This note concerns a cupin domain-containing protein from Lichenihabitans (the sequence shown may be one domain of it) and a 64-residue minibinder designed against it.

Target sequence: MSVVVSPVPIAVAKTGVPLTLAPIVPEWVVSGAPVARNAILSHSKDWTAFTMEWDCTTGEFDWFYDLDETVHILEGSVILDDGHGPARHLGVGDIVFFPAGSRVRWRVETYVHKLAFFRQPFPKAMSFGLKVTRRLNRMARSAMGRAPASSGKAKGVA

Starting binder sequence, the first template: QLTFEERLLRTFAEDFGEAAENLKDPAAAEEVEIAYKAFRRMTGQSVMSFEEFVEALKKLKAQQ

All structures here, and every gain, loss or lack of effect attributed to a change, come from computation and not from measurement.

### Candidate 1: A38W + R41I

The first candidate makes two changes on helix 2 of the binder, A38W and R41I. The pair is strongly disfavored by the calculation, so the starting design remains the template. In that template, A38 is a small side chain resting against the target's F50. R41 lies across a broader patch made of the target's F50, M52, W63, L67 and F118, forms a salt bridge with the target's E69, and sits near the target's K114, which carries the same positive charge. With both changes in place the model offers no dependable placement of the binder, so there are no new contacts to interpret. One plausible reason is size: tryptophan is far bulkier than the alanine it replaces. The loss of arginine's charge could also matter, and the pair doesn't separate the two.

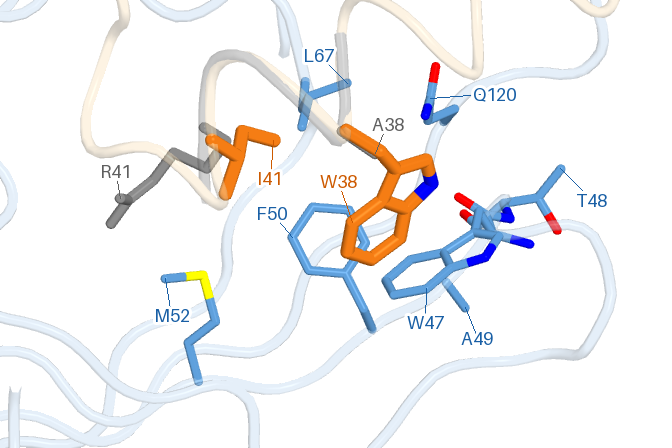
Binder changes A38W and R41I laid onto the earlier design's pose, with the old side chains in gray, the new ones in orange and target residues W47, T48, A49, F50, M52, L67 and Q120 in blue. In every panel, a dashed line is a polar contact in that particular model; only those that persist from model to model count as bonds in the text.

### Candidate 2: F16H + E31L

Here F16H on helix 1 is combined with E31L on helix 2. The candidate is predicted to be deleterious, and the template is kept. F16 rests its aromatic ring on the target's W47, while E31 has no lasting contact with the target. The model doesn't settle on a reliable pose for the changed binder, so what H16 and L31 would touch is unknown. Histidine is smaller and more polar than phenylalanine, which probably makes it a poorer partner for a tryptophan, but E31L may contribute to the result as well.

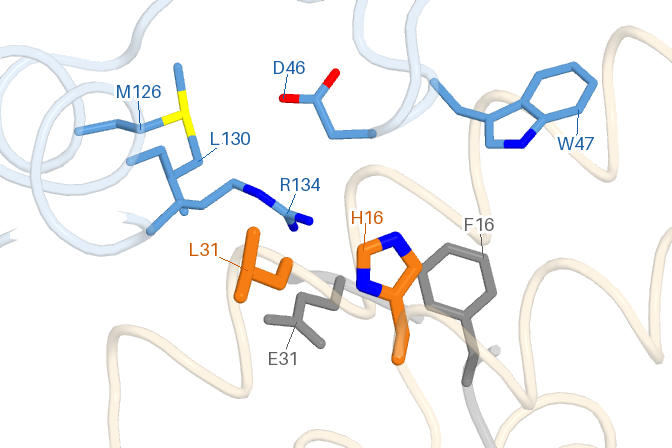
Binder changes F16H and E31L near target residues D46, W47, M126, L130 and R134.

### Candidate 3: M42P + Q63E

This candidate carries M42P, in the loop after helix 2, and Q63E, on helix 3. By the model it is less likely to bind than the template, which stays in place. M42 uses its backbone to hydrogen-bond with the target's N38, and its side chain lies against the target's I40 and W47. P42 keeps the backbone hydrogen bond and the contact with I40 but gives up W47, perhaps because proline's side chain is shorter. Residue 63 has no steady contact with the target before or after. The binder also settles into a somewhat different pose, so the lost W47 contact can't be taken as the whole explanation.

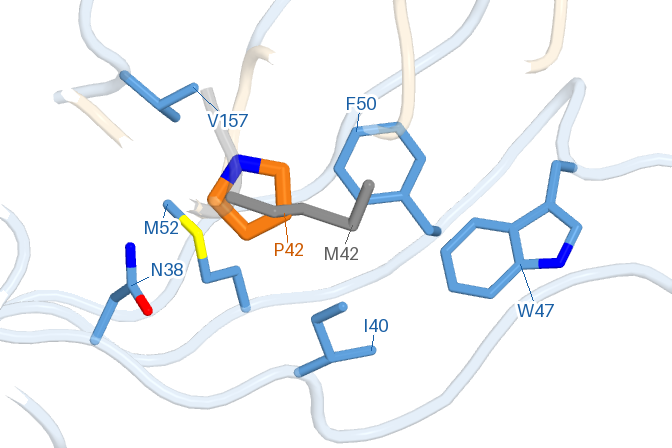
Binder change M42P near target residues N38, I40, W47, F50, M52 and V157.

### Candidate 4: I34V + K37F

Two neighbors on helix 2 change together, I34V and K37F. The combination is predicted to weaken binding, and the template is unchanged. I34 is well embedded: its side chain touches the target's W47, T48, Q120 and P123, and its backbone hydrogen-bonds with Q120. K37 lies along the target's L67. No trustworthy pose emerges for the changed binder, so the fate of these contacts can't be read. Valine is slightly smaller than isoleucine and might fill the same space less fully, though the exchange of a charged lysine for an aromatic ring is an equally possible cause.

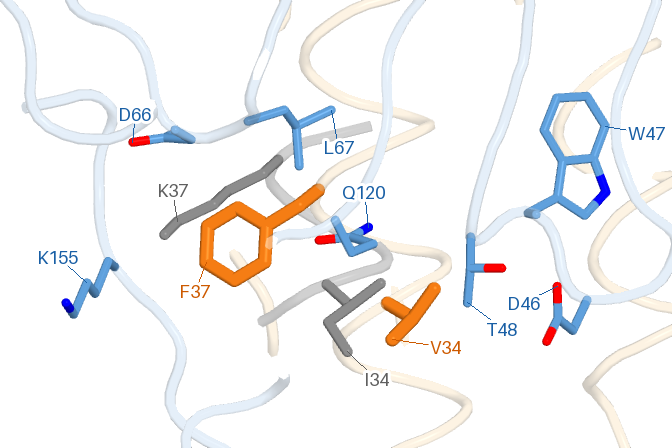
Binder changes I34V and K37F near target residues D46, W47, T48, D66, L67, Q120 and K155.

### Candidate 5: F4Q + M42P

M42P appears again, now alongside F4Q on helix 1. This candidate is favored by the calculation and becomes the new template. F4 touches the target's I40. Q4 instead meets T20 and hydrogen-bonds with N38, an interaction that phenylalanine's side chain cannot make. P42 keeps its backbone hydrogen bond to N38 and its contact with I40, exchanging W47 for M52. Elsewhere, the binder's F16 now also touches the target's D46, while R41 loses L67. The new polar link at position 4 may help, but the two changes arrive together. M42P fared worse beside Q63E, so it can't be called helpful in itself.

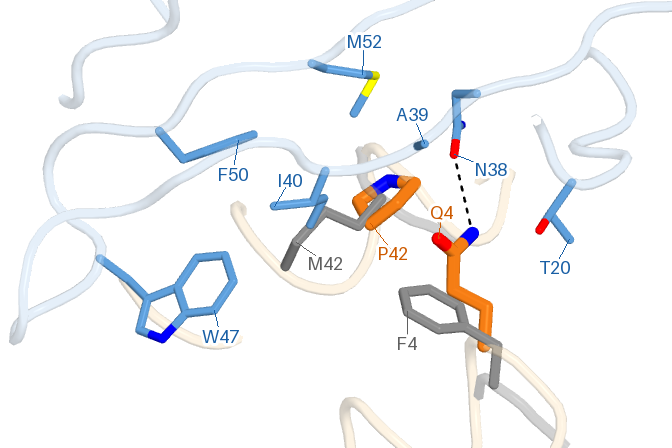
Binder changes F4Q and M42P near target residues T20, N38, A39, I40, W47, F50 and M52.

### Candidate 6: F16I + A38S

On the template that now carries Q4 and P42, this candidate adds F16I on helix 1 and A38S on helix 2. The pair is predicted to be highly damaging, and the template is retained. F16 sits against the target's D46 and W47, and A38 against W47 and F50. The calculation yields no dependable pose for the candidate. Isoleucine is nonpolar but has no aromatic ring to set against W47, which may be part of the problem. Serine is close to alanine in size but more polar, and its share of the effect is not isolated.

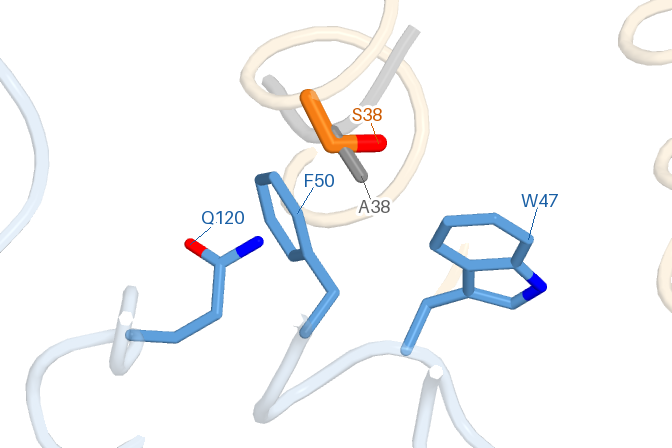
Binder change A38S laid onto the earlier design's pose, near target residues W47, F50 and Q120.

### Candidate 7: E33D + A38G + R40E

Three changes on helix 2 are combined: E33D, A38G and R40E. Together they are far less likely to bind, by the model, and the template stands. E33 has no lasting contact with the target. A38 fills a small space beside the target's W47 and F50, and R40 forms a salt bridge with the target's D66. Again no pose is reliable enough to show new contacts. The clearest suspect is charge: R40E replaces a positive group with a negative one facing an acidic residue, which should turn attraction into repulsion. A38G also removes a small nonpolar side chain, so the blame can't be assigned to R40E alone.

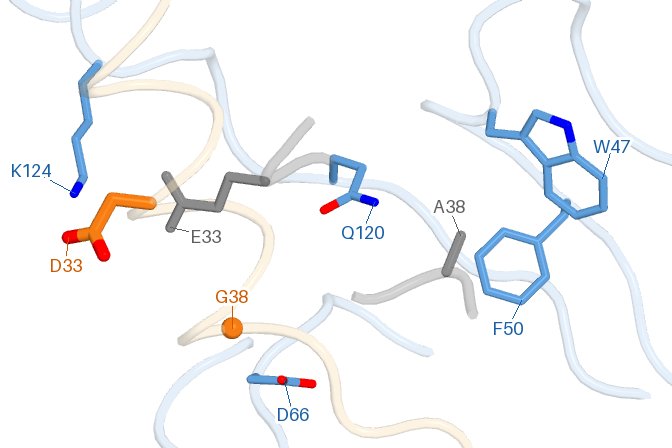
Binder changes E33D and A38G laid onto the earlier design's pose, near target residues W47, F50, D66, Q120 and K124.

### Candidate 8: I34M + P42M

I34M on helix 2 is paired with P42M, which restores the original methionine in the loop. The outcome is a large predicted loss, and the template doesn't change. In the template, I34 touches the target's T48 and Q120 and hydrogen-bonds with Q120 through its backbone. M34 keeps that hydrogen bond and the contact with Q120, but trades T48 for P123. M42 keeps the backbone hydrogen bond to N38 and the contact with I40, and reaches W47 and F50 in place of M52. The binder shifts in its pose. These contacts are not obviously poorer, so they don't explain the size of the loss.

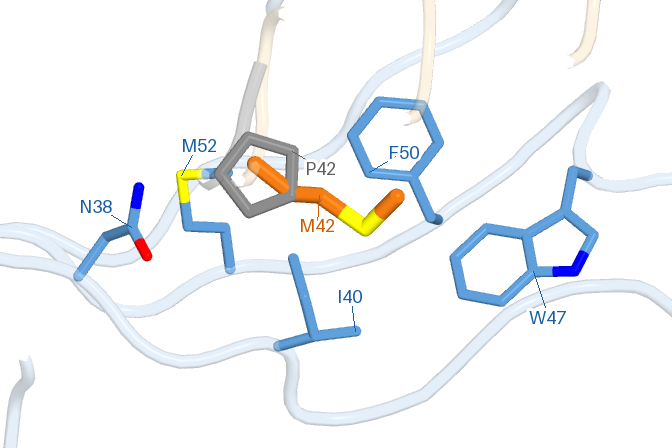
Binder change P42M, with the old binder laid onto the new pose, near target residues N38, I40, W47, F50 and M52.

### Candidate 9: D15Q + G44Y

This candidate changes D15Q on helix 1 and G44Y in the loop after helix 2. It is predicted to strengthen binding and replaces the template. D15 makes only slight contact with the target's W47, whereas the side chain of Q15 hydrogen-bonds with the backbone of K45. G44 just grazes P23 and V25. Y44 lies against A22, P23, I24 and W63, and its side chain hydrogen-bonds with W54 and with the backbone of A22. In addition, the binder's L8 now touches I40 and Q45 touches P23, while F16 loses D46. Tyrosine combines an aromatic ring with a polar hydroxyl, which likely suits this mixed patch, but the contribution of D15Q is not separated from it.

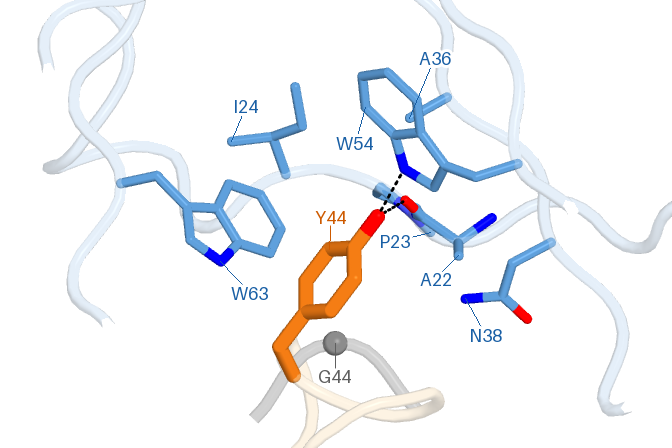
Binder change G44Y near target residues A22, P23, I24, A36, N38, W54 and W63.

### Candidate 10: P42L + Q45H

With Q15 and Y44 now part of the template, two loop changes follow, P42L and Q45H. The candidate is disfavored by the calculation, and the template is kept. L42 preserves the backbone hydrogen bond to the target's N38 and the contact with I40, and touches W47 and F50 instead of M52. H45 stays on P23, just as Q45 did. Farther away, the binder's R41 regains L67 and L8 loses I40. The listed contacts are about as extensive as before, so they leave the predicted loss unexplained.

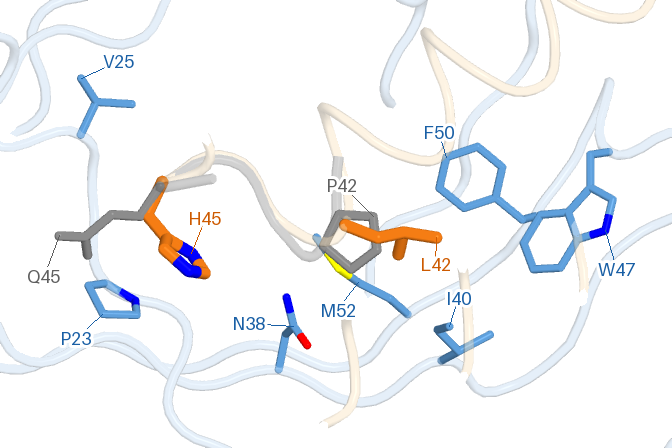
Binder changes P42L and Q45H near target residues P23, V25, N38, I40, W47, F50 and M52.

### Candidate 11: F12N + Y44F

F12N on helix 1 is joined with Y44F in the loop. The pair is predicted to be severely deleterious, leaving the template as it was. F12 places an aromatic ring on the target's W47. Y44 contacts A22, P23, I24 and W63 and hydrogen-bonds with W54 and the backbone of A22. No dependable pose is found for the candidate. Asparagine is small and polar, a likely mismatch for the large aromatic face of W47. Phenylalanine also lacks the hydroxyl of tyrosine, so either change could be costly.

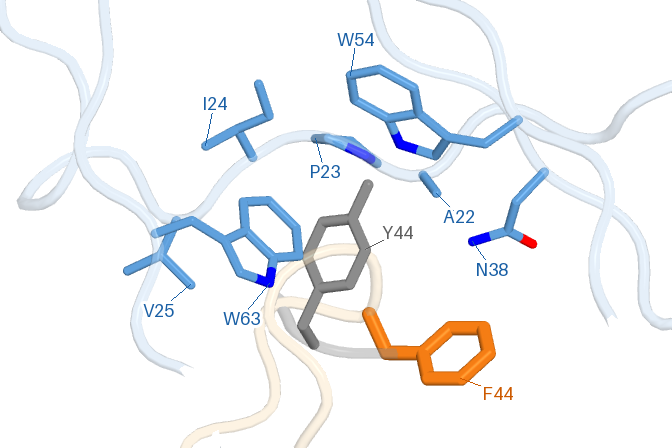
Binder change Y44F laid onto the earlier design's pose, near target residues A22, P23, I24, V25, N38, W54 and W63.

### Candidate 12: F12I + I34M

Position 12 changes again, this time as F12I, together with I34M on helix 2. By the model, this candidate is much less likely to bind, and the template remains. F12 rests on the target's W47; I34 touches T48 and Q120 and holds a backbone hydrogen bond to Q120. The model can't place the changed binder with confidence. Isoleucine keeps the nonpolar character of F12 but not its aromatic ring, which may matter opposite a tryptophan. I34M could be responsible too.

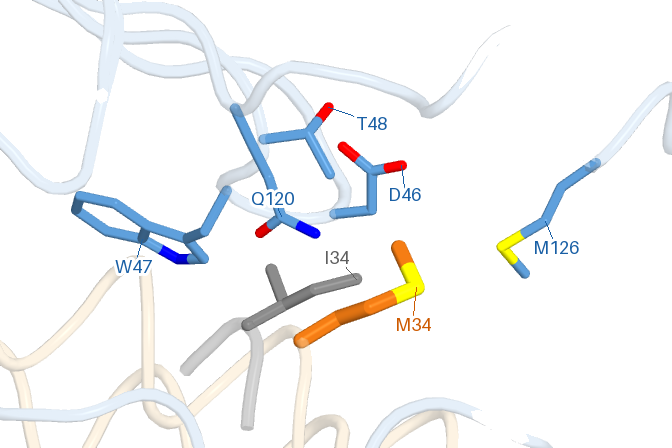
Binder change I34M near target residues D46, W47, T48, Q120 and M126.

### Candidate 13: Q4L + K37I + Y44F

Three changes are spread over helix 1, helix 2 and the loop: Q4L, K37I and Y44F. They are predicted to be strongly damaging as a set, and the template is retained. The hydrogen bond from Q4 to the target's N38 disappears, and L4 only brushes T20 and N38. I37 stays on L67 and adds Q120. F44 lies on I24, V25 and W63, but both hydrogen bonds made by Y44 are gone. The binder's E30 also loses P123. The simplest inference is that nonpolar replacements at positions 4 and 44 forfeit polar links, though the set doesn't show which loss counts most.

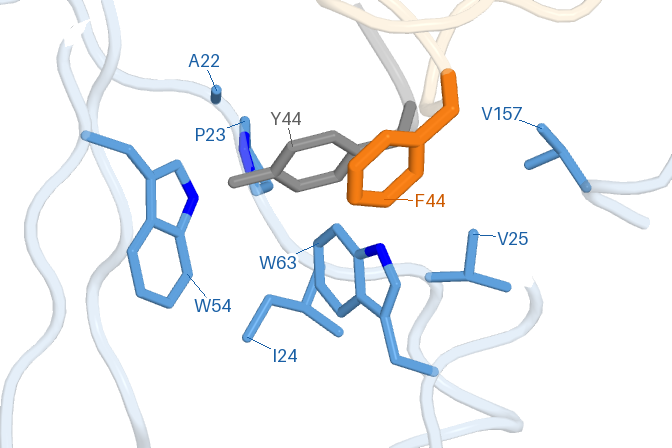
Binder change Y44F near target residues A22, P23, I24, V25, W54, W63 and V157.

### Candidate 14: Q15F + F16H

Adjacent residues on helix 1 change here, Q15F and F16H. The pair is heavily disfavored by the calculation, so the template holds. The side chain of Q15 hydrogen-bonds with the backbone of the target's K45, and F16 lies on W47. No credible pose is available for the new pair. Phenylalanine's side chain cannot replace the hydrogen bond of Q15, and histidine is a smaller, more polar partner for W47. Both effects are plausible, and neither is isolated.

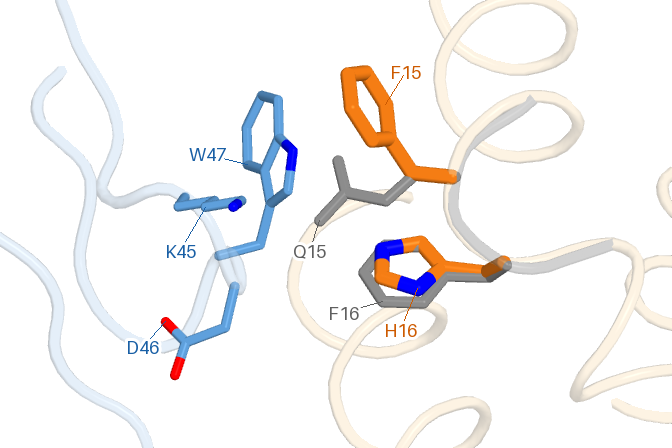
Binder changes Q15F and F16H laid onto the earlier design's pose, near target residues K45, D46 and W47.

### Candidate 15: A38M + Q45G

A38M on helix 2 comes with Q45G in the loop. The candidate is predicted to weaken binding, and the template is unchanged. M38 reaches much farther than A38, adding the target's T48, L67 and Q120 to the existing contacts with W47 and F50. G45 replaces the side-chain contact with P23 by a hydrogen bond between the two backbones. The binder's K37 gains a hydrogen bond to Q120, but I34 loses its backbone hydrogen bond to that residue, E30 loses P123 and P42 loses M52. The larger side chain may crowd its neighbors, offsetting what it gains.

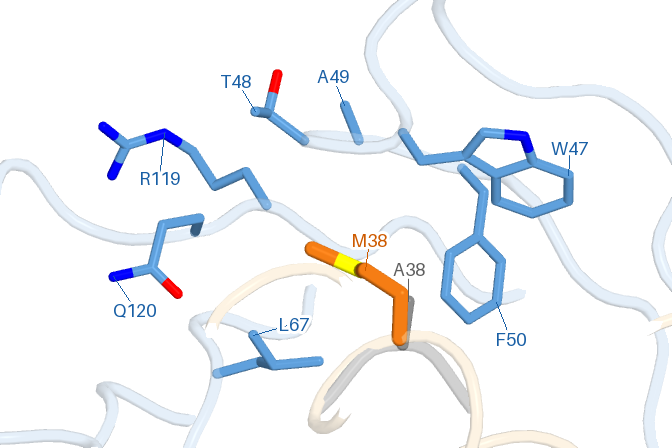
Binder change A38M near target residues W47, T48, A49, F50, L67, R119 and Q120.

### Candidate 16: E30N + A38M

A38M returns, paired with E30N, also on helix 2. This combination is predicted to be very damaging, and the template stays. M38 makes the same wide set of contacts as in the previous candidate, and K37 again gains a hydrogen bond to the target's Q120. E30, however, touches P123 and hydrogen-bonds through its side chain with the backbone of M126, while N30 has no steady contact. The pose shifts, I34 and P42 lose the same contacts as before, and Y44 loses its hydrogen bond to the backbone of A22. Asparagine's shorter side chain may fail to reach where glutamate did.

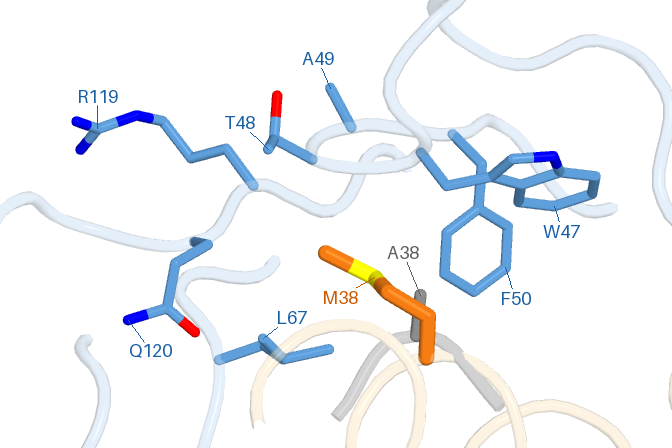
Binder change A38M near target residues W47, T48, A49, F50, L67, R119 and Q120.

### Candidate 17: A29R + R41V + V47K

This candidate combines A29R and R41V on helix 2 with V47K in the following loop. It is more likely to bind, by the model, and becomes the template. Positions 29 and 47 have no lasting contact with the target before or after. R41 touches F50, M52, W63 and F118, pairs with E69 and lies near the like-charged K114. V41 keeps F50, M52 and F118, gains L67, and gives up W63 and the salt bridge. A small nonpolar side chain may suit this largely nonpolar patch while removing the charge clash with K114. Some contacts elsewhere are lost: L8 with I40, E30 with P123 and P42 with M52. The two surface changes could also play a part.

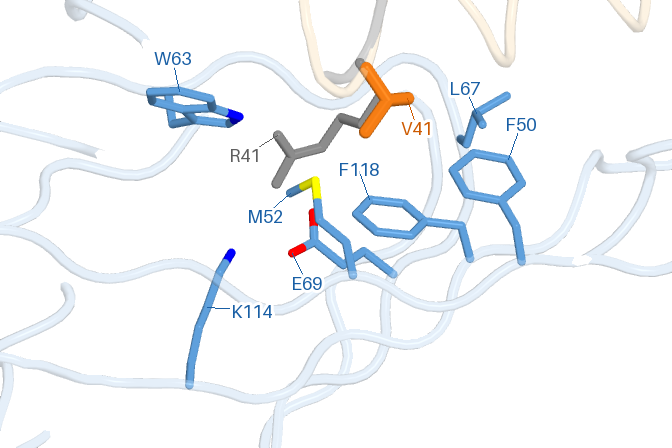
Binder change R41V near target residues F50, M52, W63, L67, E69, K114 and F118.

### Candidate 18: I34F + Y44G

I34F on helix 2 is combined with Y44G, which returns the loop residue to glycine. The candidate is predicted to be deleterious, and the template is not replaced. F34 keeps T48, Q120 and the backbone hydrogen bond to Q120, and adds P123. G44 merely skims A22, P23 and V25, losing the hydrogen bonds to W54 and the backbone of A22 as well as the contact with W63. L8 regains I40, and Q45 reaches V25 and W28. Glycine has no side chain to make the tyrosine's contacts, which probably outweighs these gains, although I34F may add to the loss.

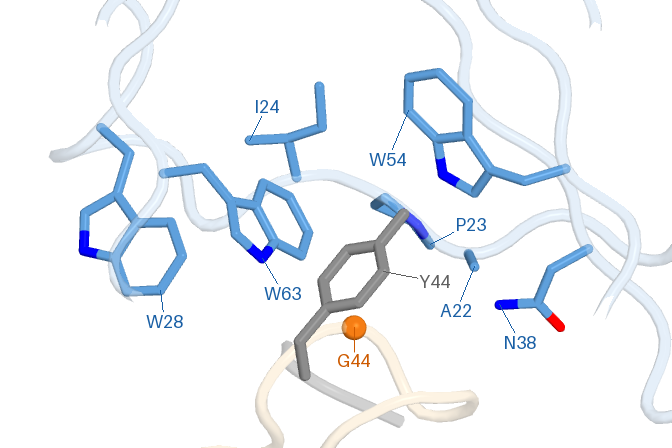
Binder change Y44G near target residues A22, P23, I24, W28, N38, W54 and W63.

### The resulting design

The best design overall is candidate 17, which differs from the starting binder by F4Q, D15Q, A29R, R41V, M42P, G44Y and V47K. It is predicted to be far better than the start, with a confidently modelled interface.

Sequence of the best design: QLTQEERLLRTFAEQFGEAAENLKDPAAREEVEIAYKAFRVPTYQSKMSFEEFVEALKKLKAQQ

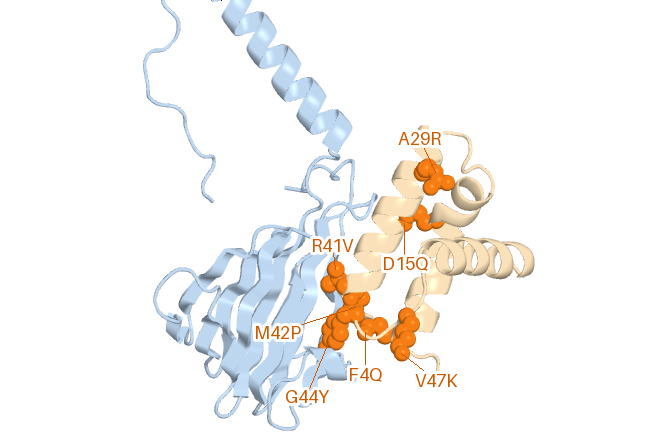
The whole final complex, with the target in pale blue, the binder in pale orange and the side chains that differ from the start as orange spheres.

### What this target wants from a binder

The predictions favor an aromatic anchor on the target's W47, supplied by the binder's F12 and F16. Every replacement tried there, whether polar or aliphatic, belongs to a losing candidate, though always with a second change. Beside them, position 38 favors alanine: glycine, serine, methionine and tryptophan all appear in losing combinations, and methionine does so despite its added contacts. More contact is therefore not a reliable guide to a better prediction.

At the rim, side chains that can hydrogen-bond are favored: Q4 toward N38, Q15 toward the backbone of K45, and Y44 toward W54 and the backbone of A22. Y44 also offers its ring to A22, P23 and W63, and neither phenylalanine nor glycine keeps both features. Position 41 appears to suit a modest nonpolar side chain against F50, M52, L67 and F118. That lesson is tentative, since valine arrived with two other changes and isoleucine failed beside A38W.

I34 is best left as isoleucine against T48 and Q120, since valine, methionine and phenylalanine all occur in losing candidates. K37, along L67, also has no successful replacement. Proline at 42 is acceptable in the favored background, but its own value is unclear. The predictions advise against placing a negative charge at position 40, opposite D66, and against trimming E30, though both warnings rest on combined changes.